Side-chain changes in a nanobody against a ThuA-like protein

The target was a ThuA-like domain-containing protein from Chloroflexota, possibly one domain of a longer chain, and the binder was a nanobody. Every structure and effect described here was predicted, and none rests on a binding measurement.

Target sequence: MFLRDGMEWPNGHDANPEVWMQPHQEESIEQFVLDGGSFLVMHNSIWRYPWNGAYRRTTAGYFQDHPPFQHFRVDITDPQHPIAAGVESYEIEDEQHFIWFDNDRVDLFAVSQGDDGRQSASGFSHEYGKGRVVYLANGHRLSVLMQPPVQKLITNAVNWLLRK

Starting nanobody: QVQLQESGGGLVQAGGSLRLSCAASGSIFSRLILGWYRQAPGKLRELVAAITPQGTTGYADSVKGRFTISRDNAKNTVYLQMNSLKAEDTAVYYCNAVLLSSTRVPIYWGQGTQVTVSS

Backbone model:
Amino acid sequence: MFLRDGMEWPNGHDANPEVWMQPHQEESIEQFVLDGGSFLVMHNSIWRYPWNGAYRRTTAGYFQDHPPFQHFRVDITDPQHPIAAGVESYEIEDEQHFIWFDNDRVDLFAVSQGDDGRQSASGFSHEYGKGRVVYLANGHRLSVLMQPPVQKLITNAVNWLLRK
Amino acid sequence: QVQLQESGGGLVQAGGSLRLSCAASGSIFSRLILGWYRQAPGKLRELVAAITPQGTTGYADSVKGRFTISRDNAKNTVYLQMNSLKAEDTAVYYCNAVLLSSTRVPIYWGQGTQVTVSS
């Protein structure tokens, strides 16, 4: 299942955007995954949901910040990970998202590195109950989503999520 | 190779304060994302607080405003200042570190230190 963009920007990008899910909607997503559902989280869909809430538990991550749209590198840190299959480290122009992630629960396979040396998680997976979750950081614009390594990661992620 | 050693746990009255320390071996401390996790009996381990190499912090909602994570790169030490302690803060607290690198993401854990909050 693909989650829509999880943010609302009623006051522009310089404002604190509101979350759109209520706690019971977060719990419905959590239960779906716990029962064996597949969940792909892309880019800003991970957002800043409540730290002890159901969505935060399900995604295993939390959005901190990003610099302006910039050039950076994404390094494949676990080439044996099925989602990383056939993907080499790549350079890209995108928003570099800085993400807290639950490093005791996830299998991290990609790390971003900015030209200023700042790094973040760029791709991870985990099993949650009977279900599966993937986070992929790239994709602020369609032009980013059309880049061959990003498309390969998305294809591999969907296949892994569907147990193919 | 990084080894992590927690200290500063113990018994404390509700409303009191405690400071946990975690000393790290090795030369890569300033590059680590550092965190404190806790696990109460019969519960899953949970992230309490984390700090990046750049000093950006994050907190669980249950401790925000009461706990402060900090790092001292000169001493290779991360701290958790715990104020206004409650009975539900009783847990084993674990120091955690992760290195983001271009080829690996090693994760390190301490052995844990007990914090007990009495009423």
């Amino acid at each position: 299942m693909f989650l829509r963009d999880g943010m609302e920007w009623p006051n522009g990008h310089d404002a604190n955007p509101e979350v759109w899910m209520q706690p019971h909607q977060e719990e419905s997503i959590e239960q779906f995954v716990l029962d064996g559902g597949s969940f792909l989280v892309m880019h800003n869909s991970i957002w800043r949901y409540p730290w002890n809430g159901a969505y935060r538990r399900t995604t295993a991550g939390y959005f901190q910040d990003h610099p302006p749209f910039q050039h950076f590198r994404v390094d494949i840190t676990d080439p044996q990970h099925p989602i990383a299959a056939g993907v080499e480290s790549y350079e890209i122009e995108d928003e570099q998202h800085f993400i807290w992630f639950d490093n005791d629960r996830v299998d991290l396979f990609a790390v971003s590195q900015g030209d200023d040396g700042r790094q973040s998680a760029s791709g991870f997976s985990h099993e949650y109950g009977k279900g599966r979750v993937v986070y992929l950081a790239n994709g602020h614009r369609l032009s980013v989503l059309m880049q061959p390594p990003v498309q390969k990661l998305i294809t591999n992620a969907v296949n892994w999520l569907l147990r193919k | 190779q990084v080894q992590l050693q927690e200290s500063g746990g113990g018994l404390v009255q509700a409303g009191g304060s405690l400071r946990l320390s975690c000393a790290a071996s090795g030369s890569i401390f300033s590059r680590l994302i550092l965190g404190w996790y806790r696990q109460a009996p019969g519960k899953l381990r949970e992230l309490v607080a984390a700090i990046t190499p750049q000093g950006t912090t994050g907190y669980a909602d249950s401790v925000k405003g009461r706990f402060t994570i900090s790092r001292d790169n000169a001493k290779n030490t991360v701290y958790l200042q715990m104020n206004s302690l409650k009975a539900e803060d009783t847990a084993v607290y674990y120091c955690n570190a992760v290195l983001l690198s271009s080829t690996r993401v090693p994760i390190y854990w301490g052995q844990g230190t007990q914090v007990t909050v009495s009423s």

Residues are numbered sequentially along each chain, with no antibody numbering scheme.

The starting design met the target through CDR2, CDR3 and its framework. In CDR2, A50 and T52 rested on target W100, and Q54 lay against target R118. In CDR3, L100 nestled among target F101, V111, Q119 and S120, while S102 met target D75 and V105 covered target T77 and L108. The target's loop residue N103 was hydrogen-bonded to binder Y37 and N96 and flanked by binder V98 and I107. From the framework, Y37 and W109 also leaned on target D104, and L47 and D61 on target W51.

1. The mutation G58->Y, in CDR2, was predicted to be tolerated, with affinity about the same as in the starting design. The glycine had only grazed target W100, whereas the tyrosine lay against target L142 and S143 in a different binding pose. The new contacts thus belonged to another arrangement, which offered no clear advantage, and the glycine was kept.

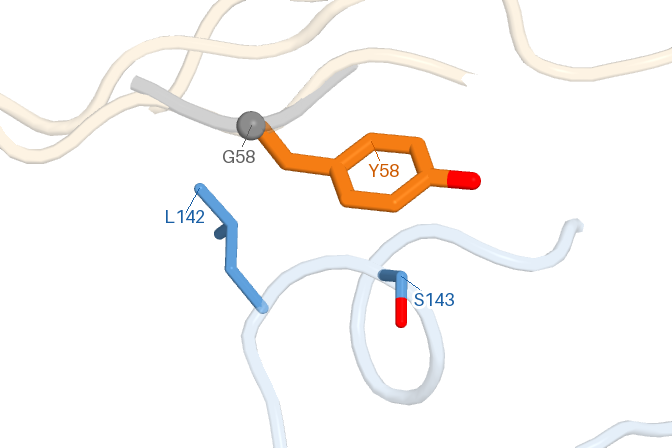
G58->Y with target L142 and S143, the old binder laid onto the new pose; in the close-ups the old side chain is gray, the new one orange and target residues blue. Here and below, any dashes link polar atoms that lie close in one sampled model; the text goes by what most predictions agree on, which may be fewer bonds.

2. N96->T, at the base of CDR3, was predicted to weaken binding. The asparagine had made a hydrogen bond to target N103, and the mutant could not be placed reliably on the target. Threonine is also polar, but its shorter, branched side chain may have been unable to reach the same partner.

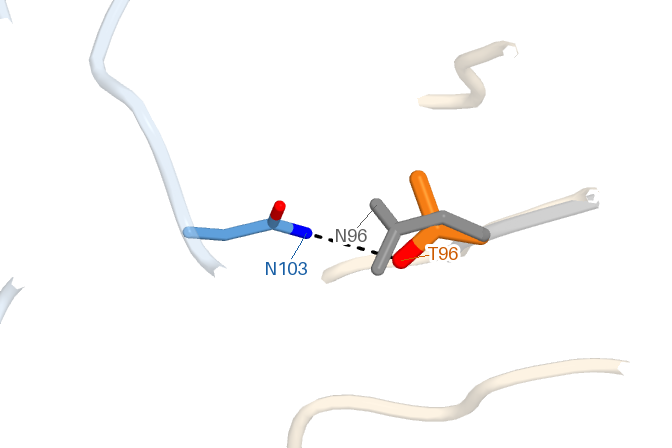
N96->T beside target N103.

3. With I51->L in CDR2, predicted affinity was essentially unchanged. The isoleucine had brushed target W100, and the leucine made no consistent target contact, although binder T56 now met target Q64. Exchanging similarly sized hydrophobic residues seemed to matter little at so peripheral a position, and I51 stayed.

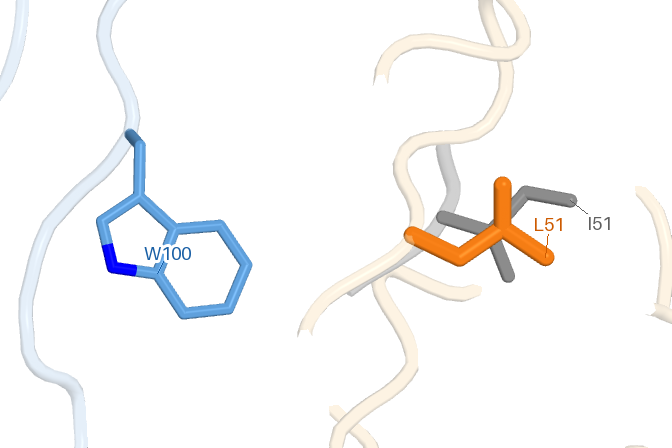
I51->L near target W100.

4. Predicted affinity was far lower for V105->I in CDR3. The valine had sat against target T77 and L108, but the mutant had no dependable binding mode. Isoleucine adds just one methylene group, which suggested a close fit with little spare room.

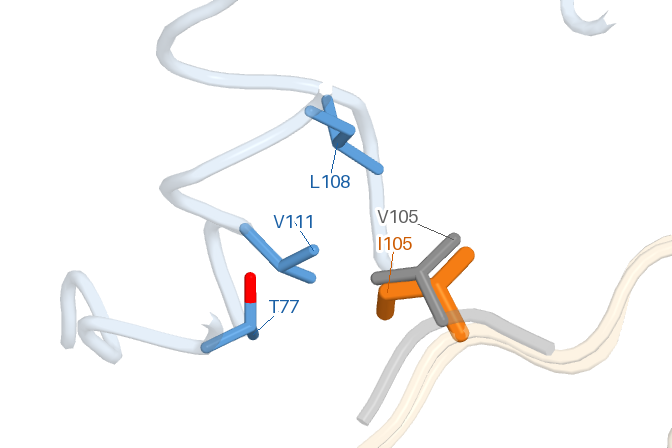
V105->I with target T77, L108 and V111.

5. N96->H was predicted to be severely damaging. In place of the complex with its hydrogen bond to target N103, the model gave only an uncertain placement. Histidine can donate and accept hydrogen bonds, but its ring is bulkier than an amide. Together with the threonine mutant, this suggested that the site needed the particular reach and shape of asparagine.

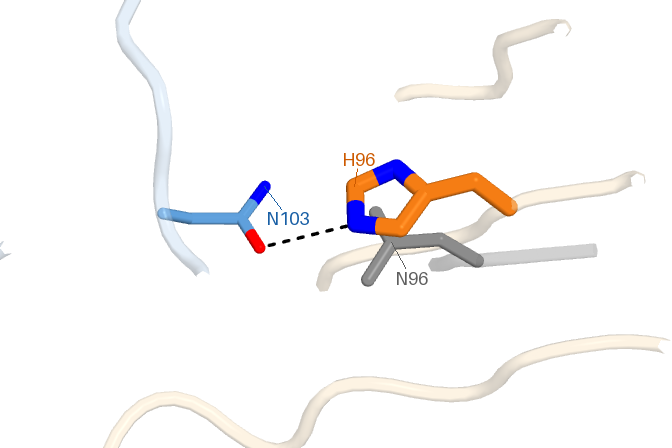
N96->H beside target N103.

6. The CDR3 mutation S101->D was predicted to weaken binding greatly. The serine had made only glancing contact with target T77, V111 and Q119, yet the aspartate mutant found no convincing pose. A negative charge may have been costly beside this partly nonpolar surface, or the loop may have depended on serine for its shape.

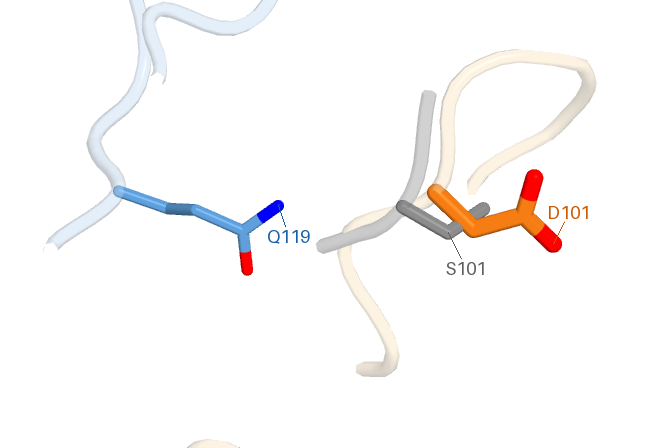
S101->D near target Q119.

7. At the same position, S101->G gave much lower predicted affinity. The light contacts with target T77, V111 and Q119 again gave way to an unreliable placement. Glycine adds neither charge nor bulk, so those properties could not explain both results. More plausibly, serine helped to shape the loop between the contacting binder residues L100 and S102.

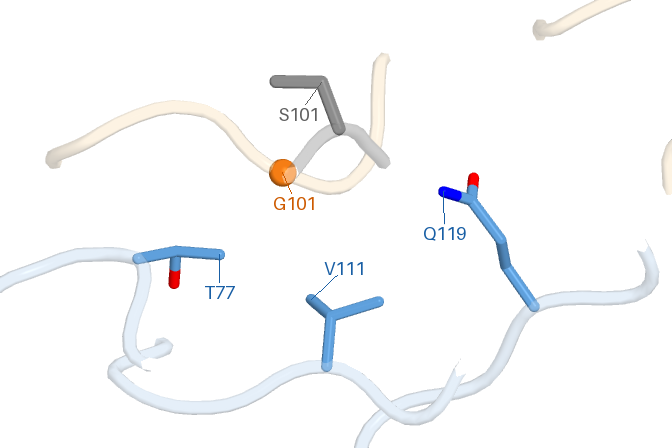
S101->G with target T77, V111 and Q119.

8. G58->S was predicted to be damaging. The glycine had scarcely reached target W100, and with serine the binding arrangement became uncertain. The contacts did not explain the loss. Since tyrosine had been tolerated only in a different pose, the original pose may have depended on having no side chain here.

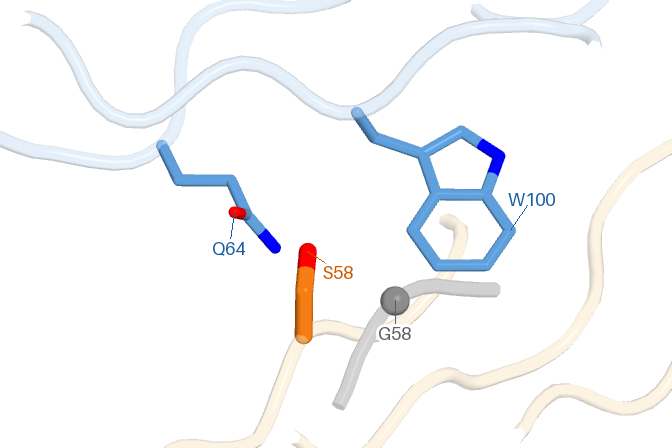
G58->S near target Q64 and W100.

9. Q54->E, in CDR2, was predicted to strengthen binding greatly. Both side chains lay against target R118, but glutamate brought a negative charge in nearly the same shape. Attraction to the positive arginine was a likely reason for the gain, although no salt bridge was identified. Elsewhere, binder Y37 gained a hydrogen bond to the backbone of target N103, and binder L100 lost its packing against target F101. This mutant became the best design so far, and E54 was carried forward.

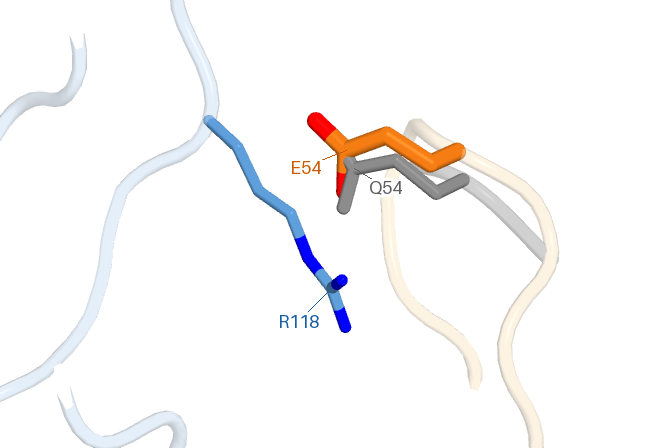
Q54->E beside target R118.

10. Relative to the E54 design, V98->L in CDR3 had far lower predicted affinity. The valine had by then only skimmed target F101 and N103. Leucine pressed against F101, and binder Y37 gained a hydrogen bond to that residue's backbone. These added contacts did not account for the outcome; the longer side chain may have shifted the target loop's seating unfavorably.

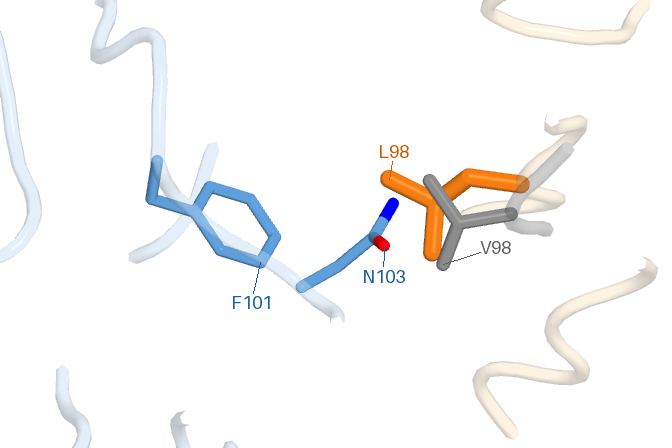
V98->L with target F101 and N103.

11. I107->P, late in CDR3, was predicted to weaken binding. Proline still met target N103, as isoleucine had, but the surrounding contacts changed. Binder V98 settled against target N103, binder L100 regained target F101, and binder R104 formed a backbone-to-backbone hydrogen bond with target T77. Meanwhile, binder V105 lost its hold on target T77 and L108. Proline's constrained backbone probably reshaped the loop, at a cost the new contacts did not repay.

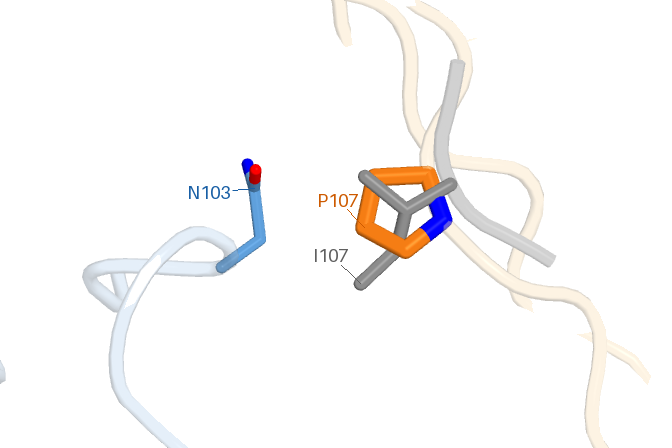
I107->P beside target N103.

12. The CDR2 mutation T52->N was predicted to be highly advantageous. Threonine and asparagine both rested on target W100, so the contacts alone did not explain the improvement. A flat amide may have suited the indole ring better than a branched side chain, or favored a better CDR2 conformation. The mutant, carrying both N52 and E54, became the best design so far.

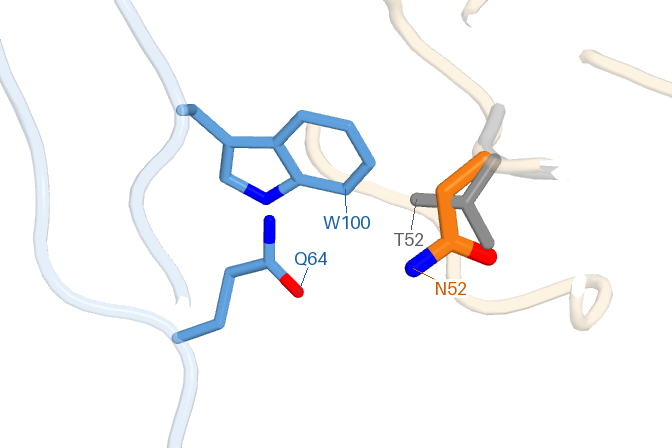
T52->N with target Q64 and W100.

13. Against that design, L100->E in CDR3 was predicted to be very damaging. The leucine had fitted against target V111, Q119 and S120, with its backbone hydrogen-bonded to Q119. The glutamate mutant had no trustworthy pose. It probably gave up hydrophobic packing while bringing a charge into a partly sheltered site.

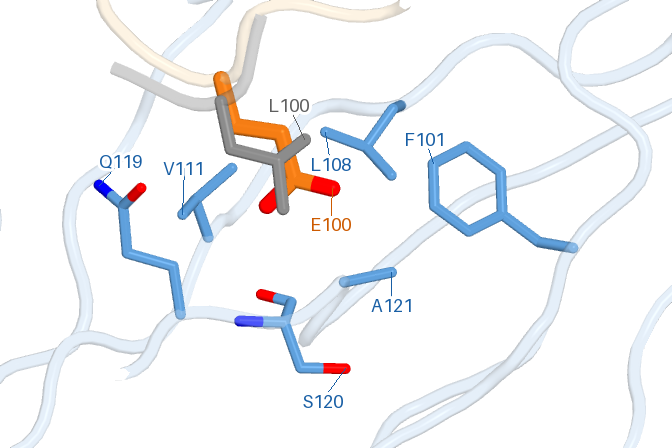
L100->E laid onto the earlier design's pose, with target F101, L108, V111, Q119, S120 and A121.

14. Predicted affinity was much lower with V105->D. The valine had covered target T77 and L108, whereas the aspartate mutant could not be docked with confidence. A carboxylate is a poor partner for leucine. Given the isoleucine result, this site appeared to require both nonpolar character and a compact shape.

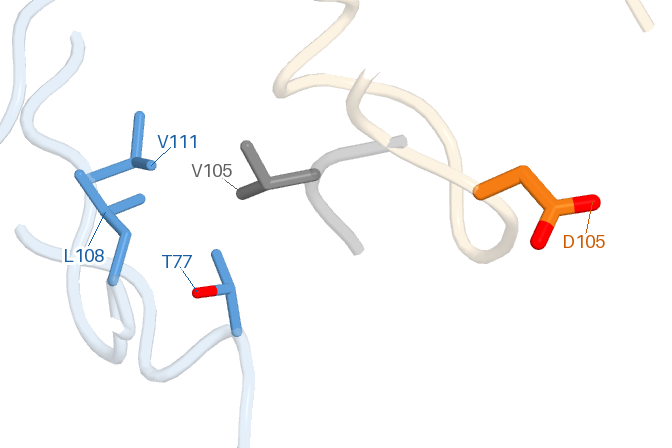
V105->D laid onto the earlier design's pose, with target T77, L108 and V111.

15. I51->F was predicted to weaken binding sharply. The isoleucine had hardly contacted target W100, so lost contact was an unlikely reason for the mutant's uncertain placement. This position commonly faces a nanobody's own core. Leucine had been accommodated, but the larger aromatic ring may have displaced the neighboring CDR2 residues.

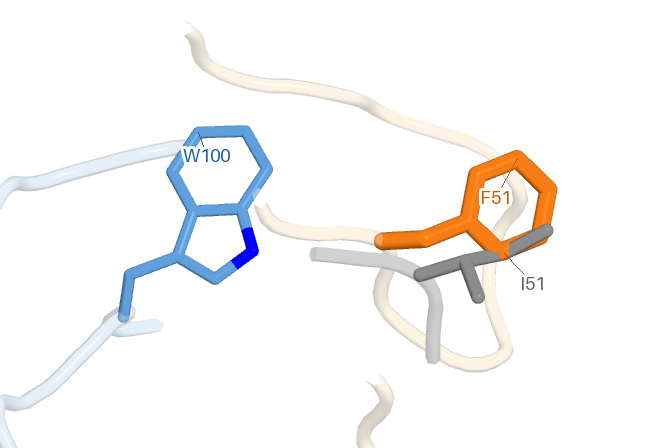
I51->F near target W100.

16. For L100->S, predicted affinity was far lower. Leucine's fit against target V111, Q119 and S120 gave way to a poorly defined complex. Serine is uncharged and could in principle keep the backbone hydrogen bond to Q119. The loss of a sizeable hydrophobic side chain therefore offered a common explanation for this and the glutamate result.

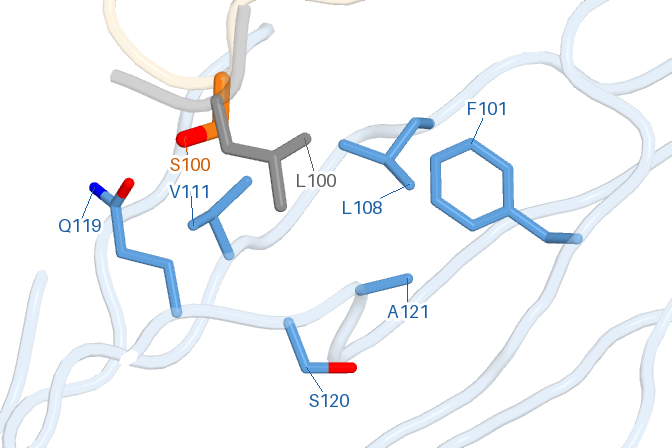
L100->S laid onto the earlier design's pose, with target F101, L108, V111, Q119, S120 and A121.

17. V98->P was predicted to be strongly damaging. The valine had lain just within reach of target F101 and N103, and no reliable pose emerged with proline. Proline lacks a backbone NH and could have distorted the base of CDR3. As with leucine, the result suggested that valine mattered more for positioning than for direct contact.

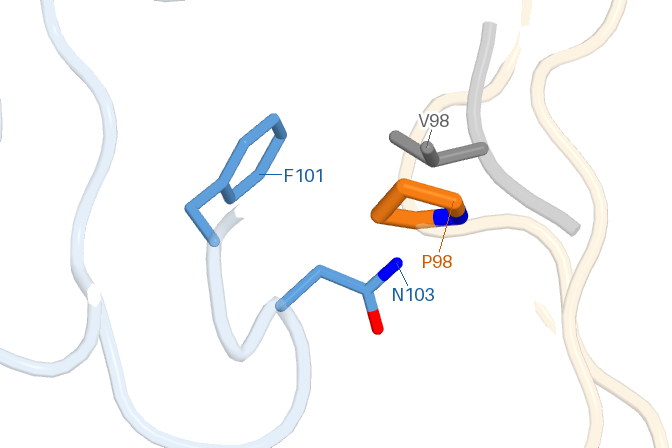
V98->P laid onto the earlier design's pose, with target F101 and N103.

18. R104->K, in CDR3, was predicted to be tolerated, leaving affinity about level with the best design so far. Arginine and lysine each made only marginal contact with target T77. Both are long and positively charged, and the guanidinium group appeared to have no special role. R104 was retained.

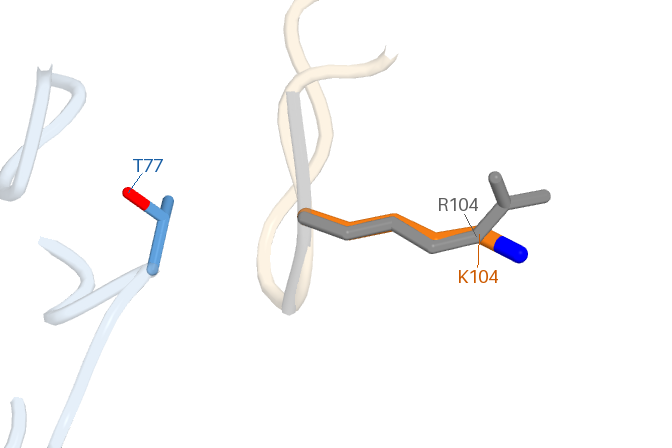
R104->K near target T77.

The best design overall carried Q54->E and T52->N, and its predicted affinity was far higher than that of the start.

Final nanobody: QVQLQESGGGLVQAGGSLRLSCAASGSIFSRLILGWYRQAPGKLRELVAAINPEGTTGYADSVKGRFTISRDNAKNTVYLQMNSLKAEDTAVYYCNAVLLSSTRVPIYWGQGTQVTVSS

Its interface was modelled with confidence and kept most of the starting contacts. The framework was also more fully engaged: binder R45 formed a salt bridge with target D104, binder A60 met target W51, and binder E46, D61 and S62 made hydrogen bonds to the target's own N52.

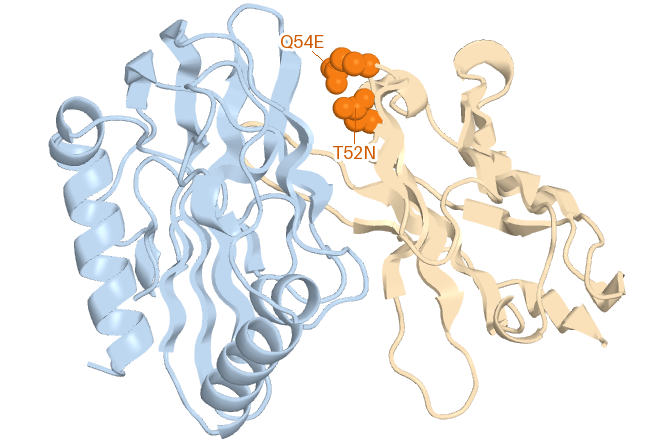
The whole final complex, with the target pale blue, the binder pale orange and the side chains that differ from the start shown as orange spheres.

For this target, the predictions favored a binder with glutamate at position 54 facing target R118 and asparagine at 52 against target W100. In CDR3, they favored a hydrophobic leucine at 100 against target V111, Q119 and S120, and a compact valine at 105 over target T77 and L108. Target N103 was best served by a hydrogen bond from binder N96, with binder I107 alongside. The framework contacts around target W51, N52 and D104 completed the modelled interface, although they were never varied.

The predictions also favored keeping binder G58, V98 and S101, which had little target contact but probably supported the pose or loop shape. Leucine at binder position 51 and lysine at 104 were acceptable alternatives. The changes to avoid were acidic residues at 100, 101 or 105, a small polar residue at 58 or 100, glycine at 101, threonine or histidine at 96, extra bulk at 51, 98 or 105, and proline at 98 or 107.